Side-chain changes in a 63-residue minibinder

The target is the Antitoxin Xre/MbcA/ParS-like toxin-binding domain-containing protein from Pseudomonadota.

Target sequence: MHARSYERPQEDRKALAKMVTQAFKNWDLENEESLAMLGLSEGSRGSLSRYRNGEPLNQNRDMMERAGHILAIHKNLRLMFPHDRERAYQWMRTRNRAFNNLTPAEVVSQYGFQGLLMVRAYLDRARGH

Starting binder sequence: PTRKEELKLSAELMKKLYSGAMSAEEVKARLRAVADRLRDRNPDRAKVARGLVEFVERRQRAQ

Computed backbone of the complex, before any changes:
């Protein structure tokens, strides 16, 4: 039997947990917004706390895909603002006309996984221009 | 259509793509129609829909 394409070793999932929770910290997200990024309910604040403390992300398709999009967003922002990390991080909390004057963090909170895709897709296109 | 309706429609289309309820070709066609409707009235929001078309195309190539 072969591993599914989303499956990662535990050490990689620990690294992913560290990287995604660091992105949430860089973006200065509220706990509610951070939970929404990972598709976790408000009752899962304990899981968010454990990830911040170095426990591995759960091995499931949804969380692995979300982690990839979160890190791609973070990378795109750093590439768009290579000499201004503060501006790169503030983008996630800045109202944007493309998102009906919602912040990108609010788009994810309001539209869930599809909101995460919309933010990722917007940045992919913006970087290509 | 209202400002919120276009983002909501784009989100619904991506949900249908991931659930398998709509083909990638139909999802792209519908997203292009969203972008076309927004081109003159709200070009910033048209970028979201166009970005999603490109995302679907990349996803198709990766599969």
């Amino acid at each position: 039997m072969h591993a599914r394409s989303y499956e990662r070793p535990q050490e990689d999932r620990k690294a992913l947990a560290k990287m995604v929770t660091q992105a949430f910290k860089n973006w200065d997200l509220e706990n509610e917004e951070s939970l929404a990024m990972l598709g976790l309910s408000e009752g899962s604040r304990g899981s968010l706390s454990r990830y911040r403390n170095g426990e591995p992300l759960n091995q499931n398709r949804d969380m692995m895909e979300r982690a990839g999009h979160i890190l791609a967003i973070h990378k795109n922002l750093r590439l768009m603002f290579p000499h201004d990390r503060e501006r790169a991080y503030q983008w996630m909390r800045t109202r944007n006309r493309a998102f009906n004057n919602l912040t990108p963090a609010e788009v994810v909170s309001q539209y869930g996984f599809q909101g995460l895709l919309m933010v990722r897709a917007y940045l992919d296109r913006a970087r290509g221009h | 259509p209202t400002r919120k309706e276009e983002l909501k429609l784009s989100a619904e289309l991506m949900k249908k793509l991931y659930s398998g309820a709509m083909s990638a070709e139909e999802v792209k066609a519908r997203l292009r129609a969203v972008a076309d409707r927004l081109r003159d009235r709200n070009p910033d929001r048209a970028k979201v829909a166009r970005g999603l078309v490109e995302f679907v195309e990349r996803r198709q190539r990766a599969q």

Every structure and every effect on binding below is computed by a predictive model rather than measured.

Trial 1. As a result of p.Leu7Val in the binder, predicted affinity falls sharply. Leu7, in the binder's first helix, rests against the aromatic rings of target Phe99 and Tyr111. With valine, the model cannot place the binder reliably. Valine is still hydrophobic but is shorter and less suited to a helix, so it may fail to reach those rings.

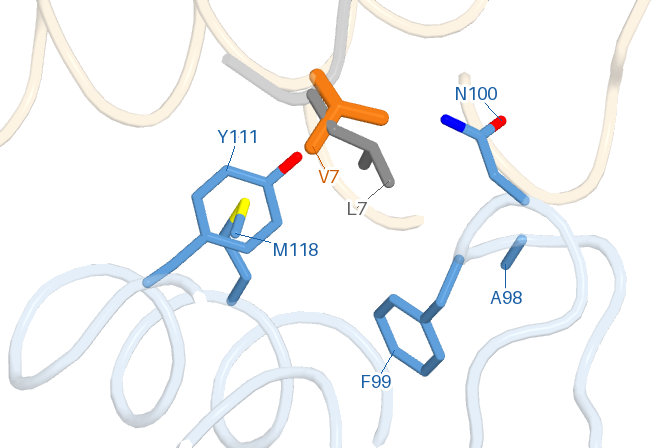
Binder change p.Leu7Val, with the old side chain in gray, the new one in orange and target residues, including Phe99 and Tyr111, in blue. Throughout, dashed lines are the polar contacts of just the one model drawn; a bond that most other predictions lack is treated as absent in the text.

Trial 2. Variant p.Tyr18Gln leads to a large loss of predicted affinity. Further along the first helix, binder Tyr18 lies against target Glu65, Phe113 and Leu117 and forms a hydrogen bond with Glu65. The variant has no dependable bound structure. Glutamine can also form hydrogen bonds, which suggests that the broad aromatic ring is what is missed.

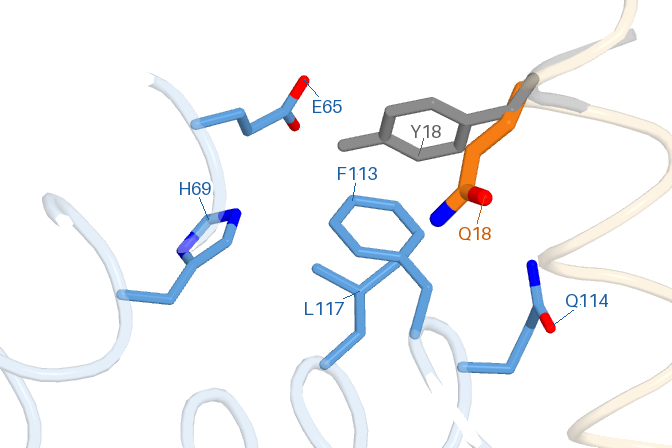
Variant p.Tyr18Gln laid onto the earlier pose, with target Glu65, Phe113 and Leu117.

Trial 3. Given p.Leu52Val, the model expects greatly diminished binding. Leu52, in the binder's third helix, sits on a nonpolar patch formed by target Leu117, Met118 and Ala121. No convincing complex emerges with valine, whose shorter side chain plausibly leaves a gap over this patch.

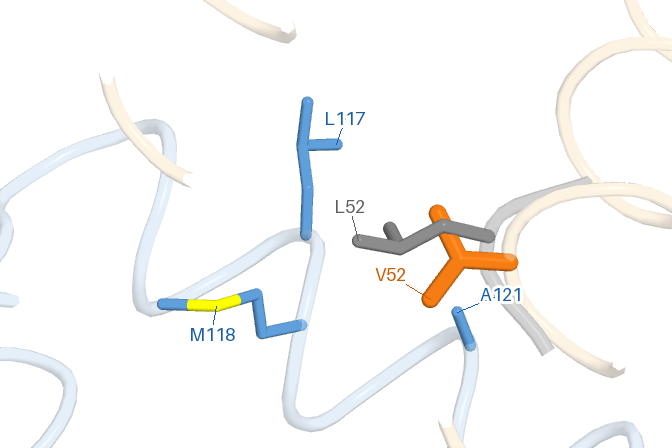
Variant p.Leu52Val laid onto the earlier pose, with target Leu117, Met118 and Ala121.

Trial 4. The change p.Leu7Gly is evaluated for its effect on binding, and the prediction is strongly unfavorable. Glycine removes the side chain that meets target Phe99 and Tyr111, and the binder's placement becomes uncertain. It may also loosen the helix. Together with the valine result, this suggests that the position needs both reach and good helical character.

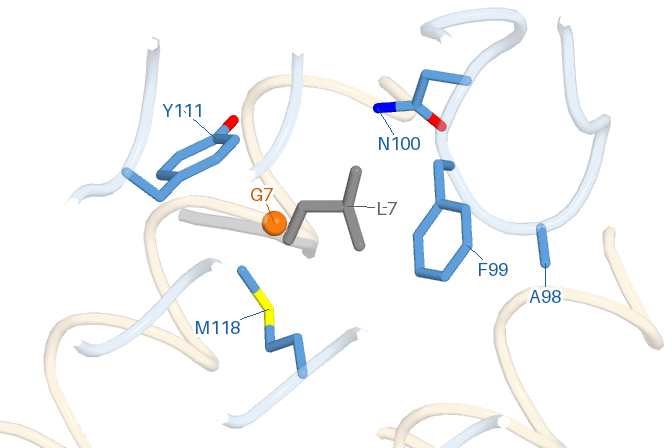
Variant p.Leu7Gly laid onto the earlier pose, with target Phe99 and Tyr111.

Trial 5. Set against the best design so far, still the starting sequence, the p.Ala11Tyr variant is predicted to bind more weakly. Ala11, in the binder's first helix, touches target Tyr111. With tyrosine the binder docks differently, and the new ring meets target Arg120, Ala121 and Asp124, with a hydrogen bond to Asp124. The ring is probably too bulky for the space alanine occupies, and its new contacts do not make up for the displacement.

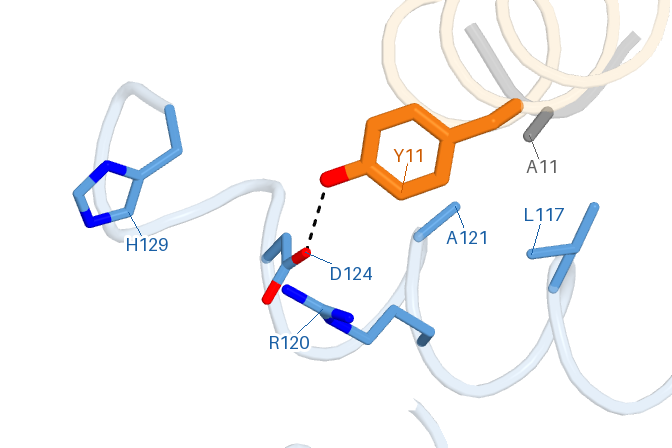
Change p.Ala11Tyr, with the old binder laid onto the new pose beside target Arg120, Ala121 and Asp124.

Trial 6. As a result of p.Lys47Ser, predicted affinity increases. Lys47, in the binder's third helix, leans on target Tyr122, and serine keeps that contact, so the contacts alone do not explain the gain. One possibility is that removing a long, positively charged side chain helps in the vicinity of target Arg125. The change is carried forward.

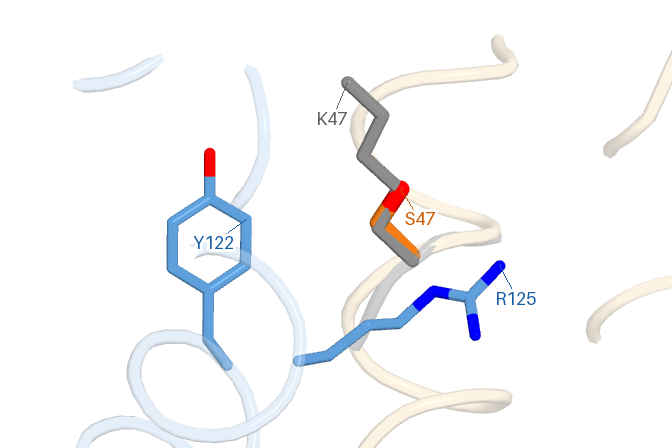
Change p.Lys47Ser, with target Tyr122 and Arg125.

Trial 7. Variant p.Met14Ala brings a large loss of predicted affinity. Met14, in the binder's first helix, reaches target Leu117, whereas alanine meets target Gln114 instead. Binder Leu7 and Ala11 both gain contact with target Met118, but that apparently cannot replace a long hydrophobic side chain covering Leu117. Methionine stays.

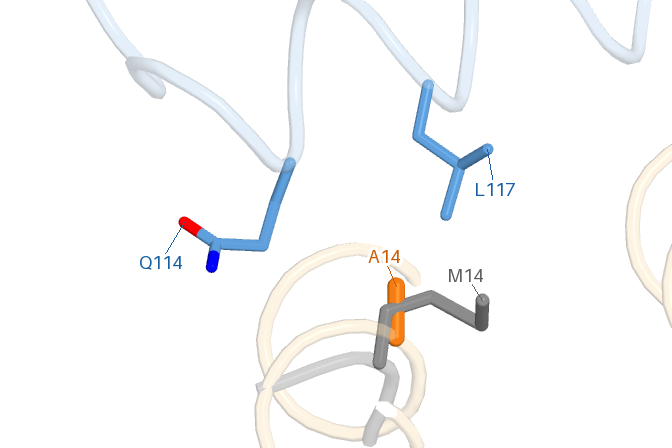
Change p.Met14Ala, with target Gln114 and Leu117.

Trial 8. Given p.Asp44Tyr, binding is expected to diminish. Asp44, early in the binder's third helix, sits against target Arg97 and Ala98, while tyrosine only grazes Ala98. A small acidic residue seems the better partner for the arginine. The two form a salt bridge in the starting design, although in the best design so far they are simply in contact. Aspartate stays.

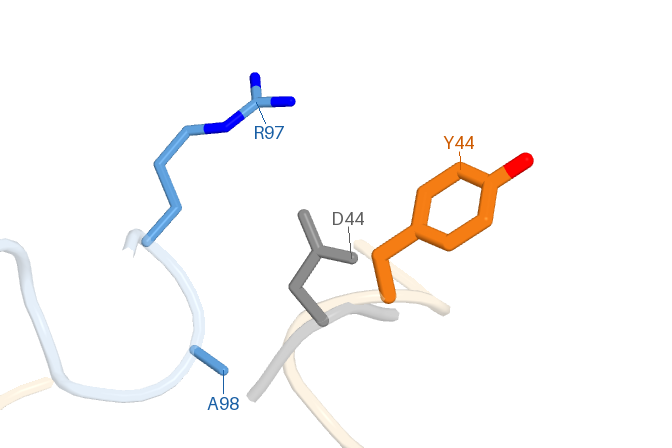
Change p.Asp44Tyr, with target Arg97 and Ala98.

Trial 9. The change p.Arg3Tyr is evaluated, and the computed effect on binding is strongly unfavorable. Arg3, near the start of the binder's first helix, only brushes target Asn100, yet with tyrosine the model settles on no trustworthy arrangement. So faint a contact does not account for a loss this large.

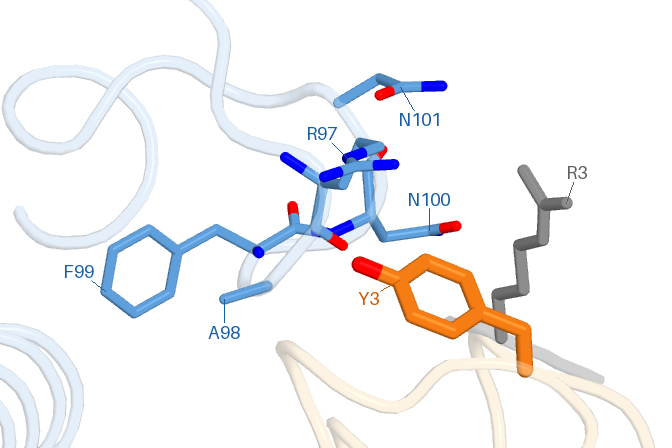
Variant p.Arg3Tyr laid onto the earlier pose, with the target stretch from Arg97 to Asn101.

Trial 10. Compared with the best design so far, the p.Lys8Tyr variant is predicted to bind far more weakly. Lys8, in the binder's first helix, makes glancing contact with target Tyr111. In the variant the binder is repositioned, and the tyrosine lies against target His69, Phe113 and Leu117, with a hydrogen bond to His69. Binder Tyr18 covers part of that surface in the starting design, so the added ring may encourage a competing, poorer fit.

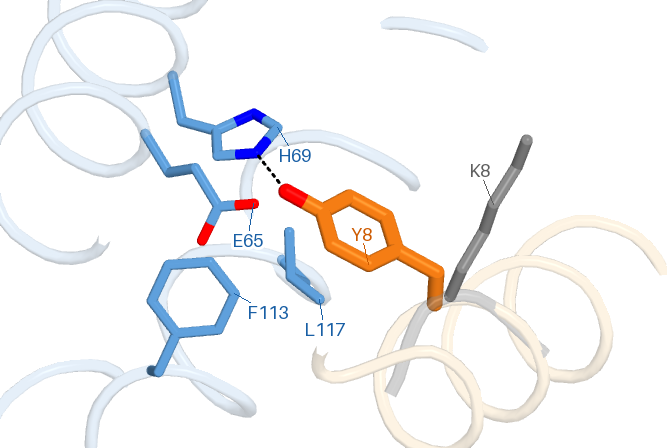
Change p.Lys8Tyr, with the old binder laid onto the new pose beside target His69, Phe113 and Leu117.

Trial 11. As a result of p.Met14Leu, modelled affinity drops steeply. Where binder Met14 contacts target Leu117, leucine contacts target Leu117, Met118 and Ala121, but in a different binding arrangement. More neighbors for one residue need not mean a better interface. Since alanine also fares badly, the position seems to call for methionine's long, flexible, unbranched chain.

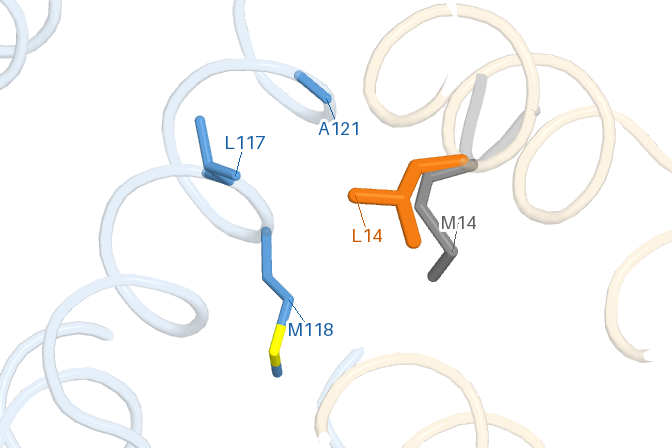
Change p.Met14Leu, with the old binder laid onto the new pose beside target Leu117, Met118 and Ala121.

Trial 12. Variant p.Asn42Ser gives a large loss of predicted affinity. Asn42, in the loop before the binder's third helix, lightly touches target Arg97. With serine the binder sits differently, and the residue just skims target Arg61. These marginal contacts leave the loss unexplained, though asparagine often supports particular turn shapes and may do so here.

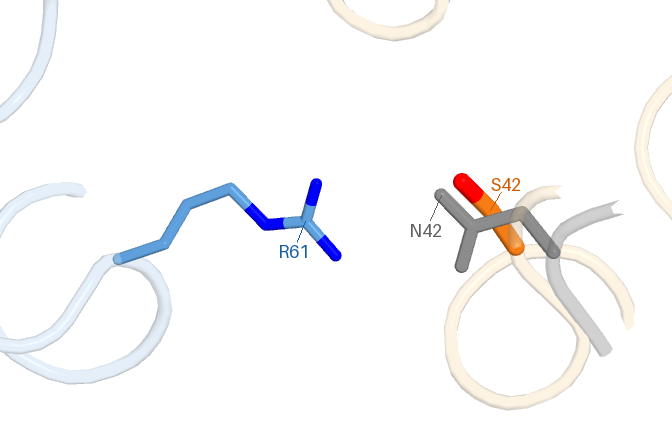
Change p.Asn42Ser, with the old binder laid onto the new pose beside target Arg61.

Trial 13. Given p.Leu52Ile, the model expects much poorer binding. The fit of binder Leu52 on target Leu117, Met118 and Ala121 gives way to a complex that cannot be modelled with confidence. Isoleucine is as large as leucine, so lost volume cannot be the whole story at this position. Both isoleucine and valine branch next to the backbone, a shape that probably suits this helical site poorly.

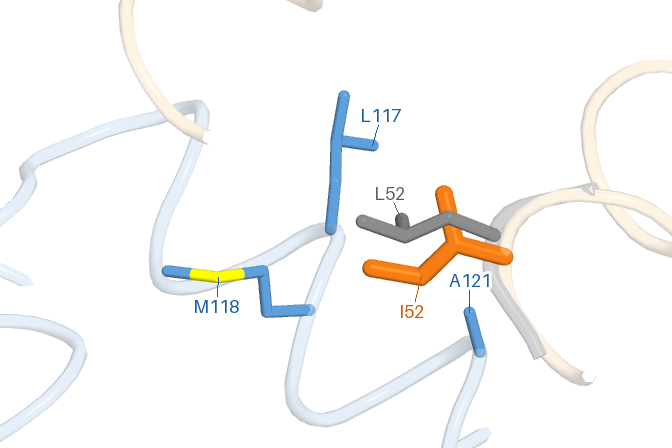
Variant p.Leu52Ile laid onto the earlier pose, with target Leu117, Met118 and Ala121.

Trial 14. The change p.Phe55Met is evaluated for its effect on binding, and the prediction is favorable. Phe55, in the binder's third helix, rests on target His69 and Leu117. Methionine keeps Leu117 and trades His69 for target Arg120 and Ala121, perhaps because a flexible chain follows the target helix more easily than a phenyl ring. Elsewhere, binder Arg3 gains contact with target Ala98 as binder Asp44 and Arg45 lose it, and binder Leu7 reaches target Met118. The change is carried forward with p.Lys47Ser.

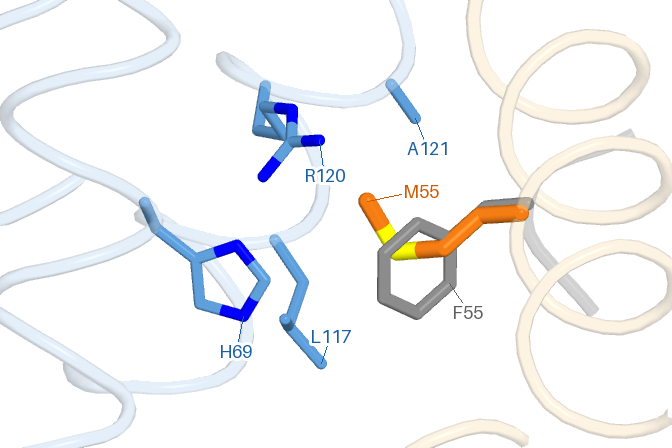
Change p.Phe55Met, with target His69, Leu117, Arg120 and Ala121.

Trial 15. Against the best design so far, the p.Arg45Met variant is predicted to bind more tightly. Arg45, in the binder's third helix, presses against target Arg97, putting like charges close together. Methionine lies on target Ala98 and Asn100 instead, and relief of the repulsion probably lets the binder settle against this loop.

Around it, binder Asn42 gains a hydrogen bond to the backbone of target Arg97, binder Asp44 regains target Ala98, and binder Val48 reaches target Tyr122. In exchange, binder Arg3 comes away from target Ala98 and Asn100, and binder Leu7 from target Tyr111. This change is also carried forward.

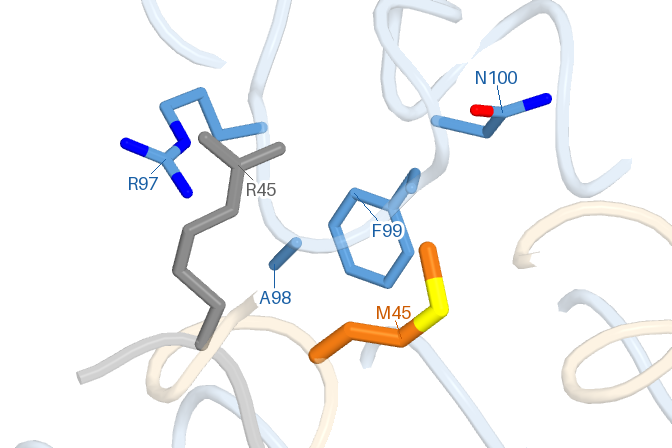
Change p.Arg45Met, with the old binder laid onto the new pose beside target Arg97, Ala98 and Asn100.

Trial 16. With p.Met55His, predicted affinity roughly holds. Binder Met55 lies along target Leu117, Arg120 and Ala121, whereas histidine only grazes target His69 and Leu117. Meanwhile binder Leu7 picks up target Tyr111 and Met118. Either those gains compensate, or close packing at position 55 matters less than avoiding phenylalanine's larger ring. Methionine is retained.

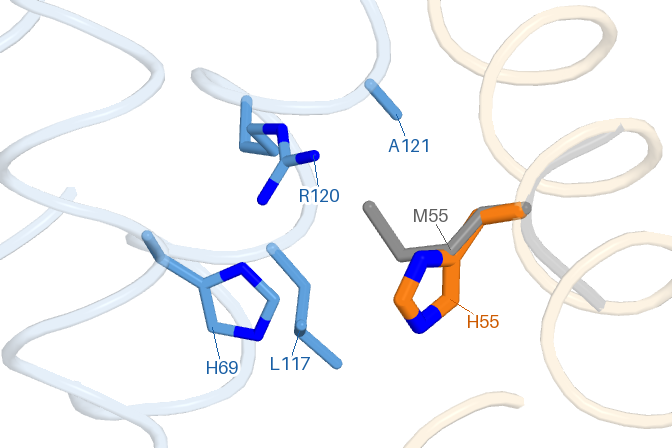
Change p.Met55His, with target His69, Leu117, Arg120 and Ala121.

Trial 17. Variant p.Lys15Arg comes out near parity in predicted affinity. At this position in the binder's first helix, both side chains lie against target Gln114, as might be expected of two long, positively charged residues. Binder Leu7 gains target Tyr111 and Met118, while binder Ala11 loses target Gln114. Lysine is retained.

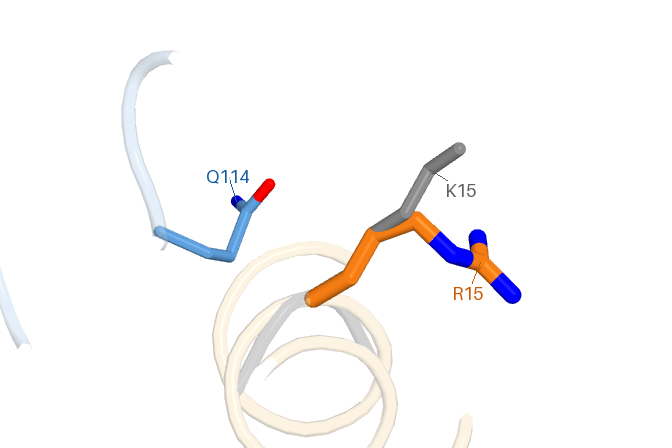
Change p.Lys15Arg, with target Gln114.

The best design overall is p.Arg45Met + p.Lys47Ser + p.Phe55Met. It ranks far above the start in predicted binding, and its interface is modelled with confidence.

Final binder sequence: PTRKEELKLSAELMKKLYSGAMSAEEVKARLRAVADRLRDRNPDMASVARGLVEMVERRQRAQ

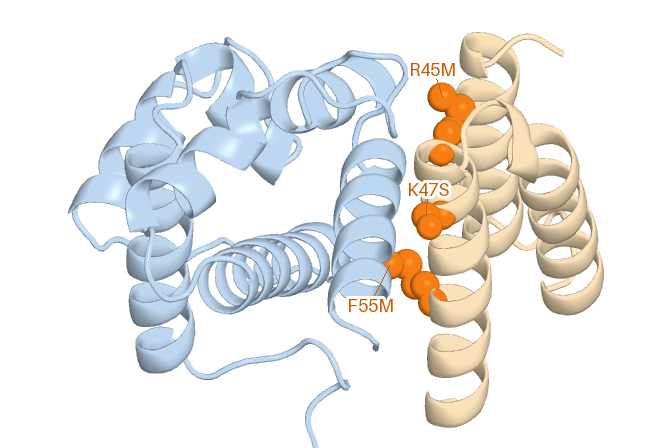
The whole final complex, with the target in pale blue, the binder in pale orange and the changed side chains Met45, Ser47 and Met55 as orange spheres.

For this target, the predictions favor well-fitted hydrophobic side chains over target Phe113, Leu117, Met118 and Ala121 and the neighboring loop residue Phe99. On the binder, that means leucine at positions 7 and 52, methionine at 14 and tyrosine at 18, with a small residue at 11. Binder Val48 also sits on this surface, though it is never varied. Position 55 does better with methionine than with phenylalanine and accepts histidine about equally, and position 15 takes lysine or arginine.

Near target Arg97 and Arg125, the predictions favor uncharged methionine and serine over the positive residues at binder positions 45 and 47, with binder Asn42 and Asp44 kept beside the target loop. Modelled salt bridges join binder Glu54 to target Arg125 and binder Arg58 to target Asp124, but their contribution is untested.

The predictions argue against shortening the binder's hydrophobic anchors, branching next to the backbone at 7 or 52, placing leucine at 14, and introducing tyrosine at 3, 8, 11 or 44, even where the original residue makes little contact with the target.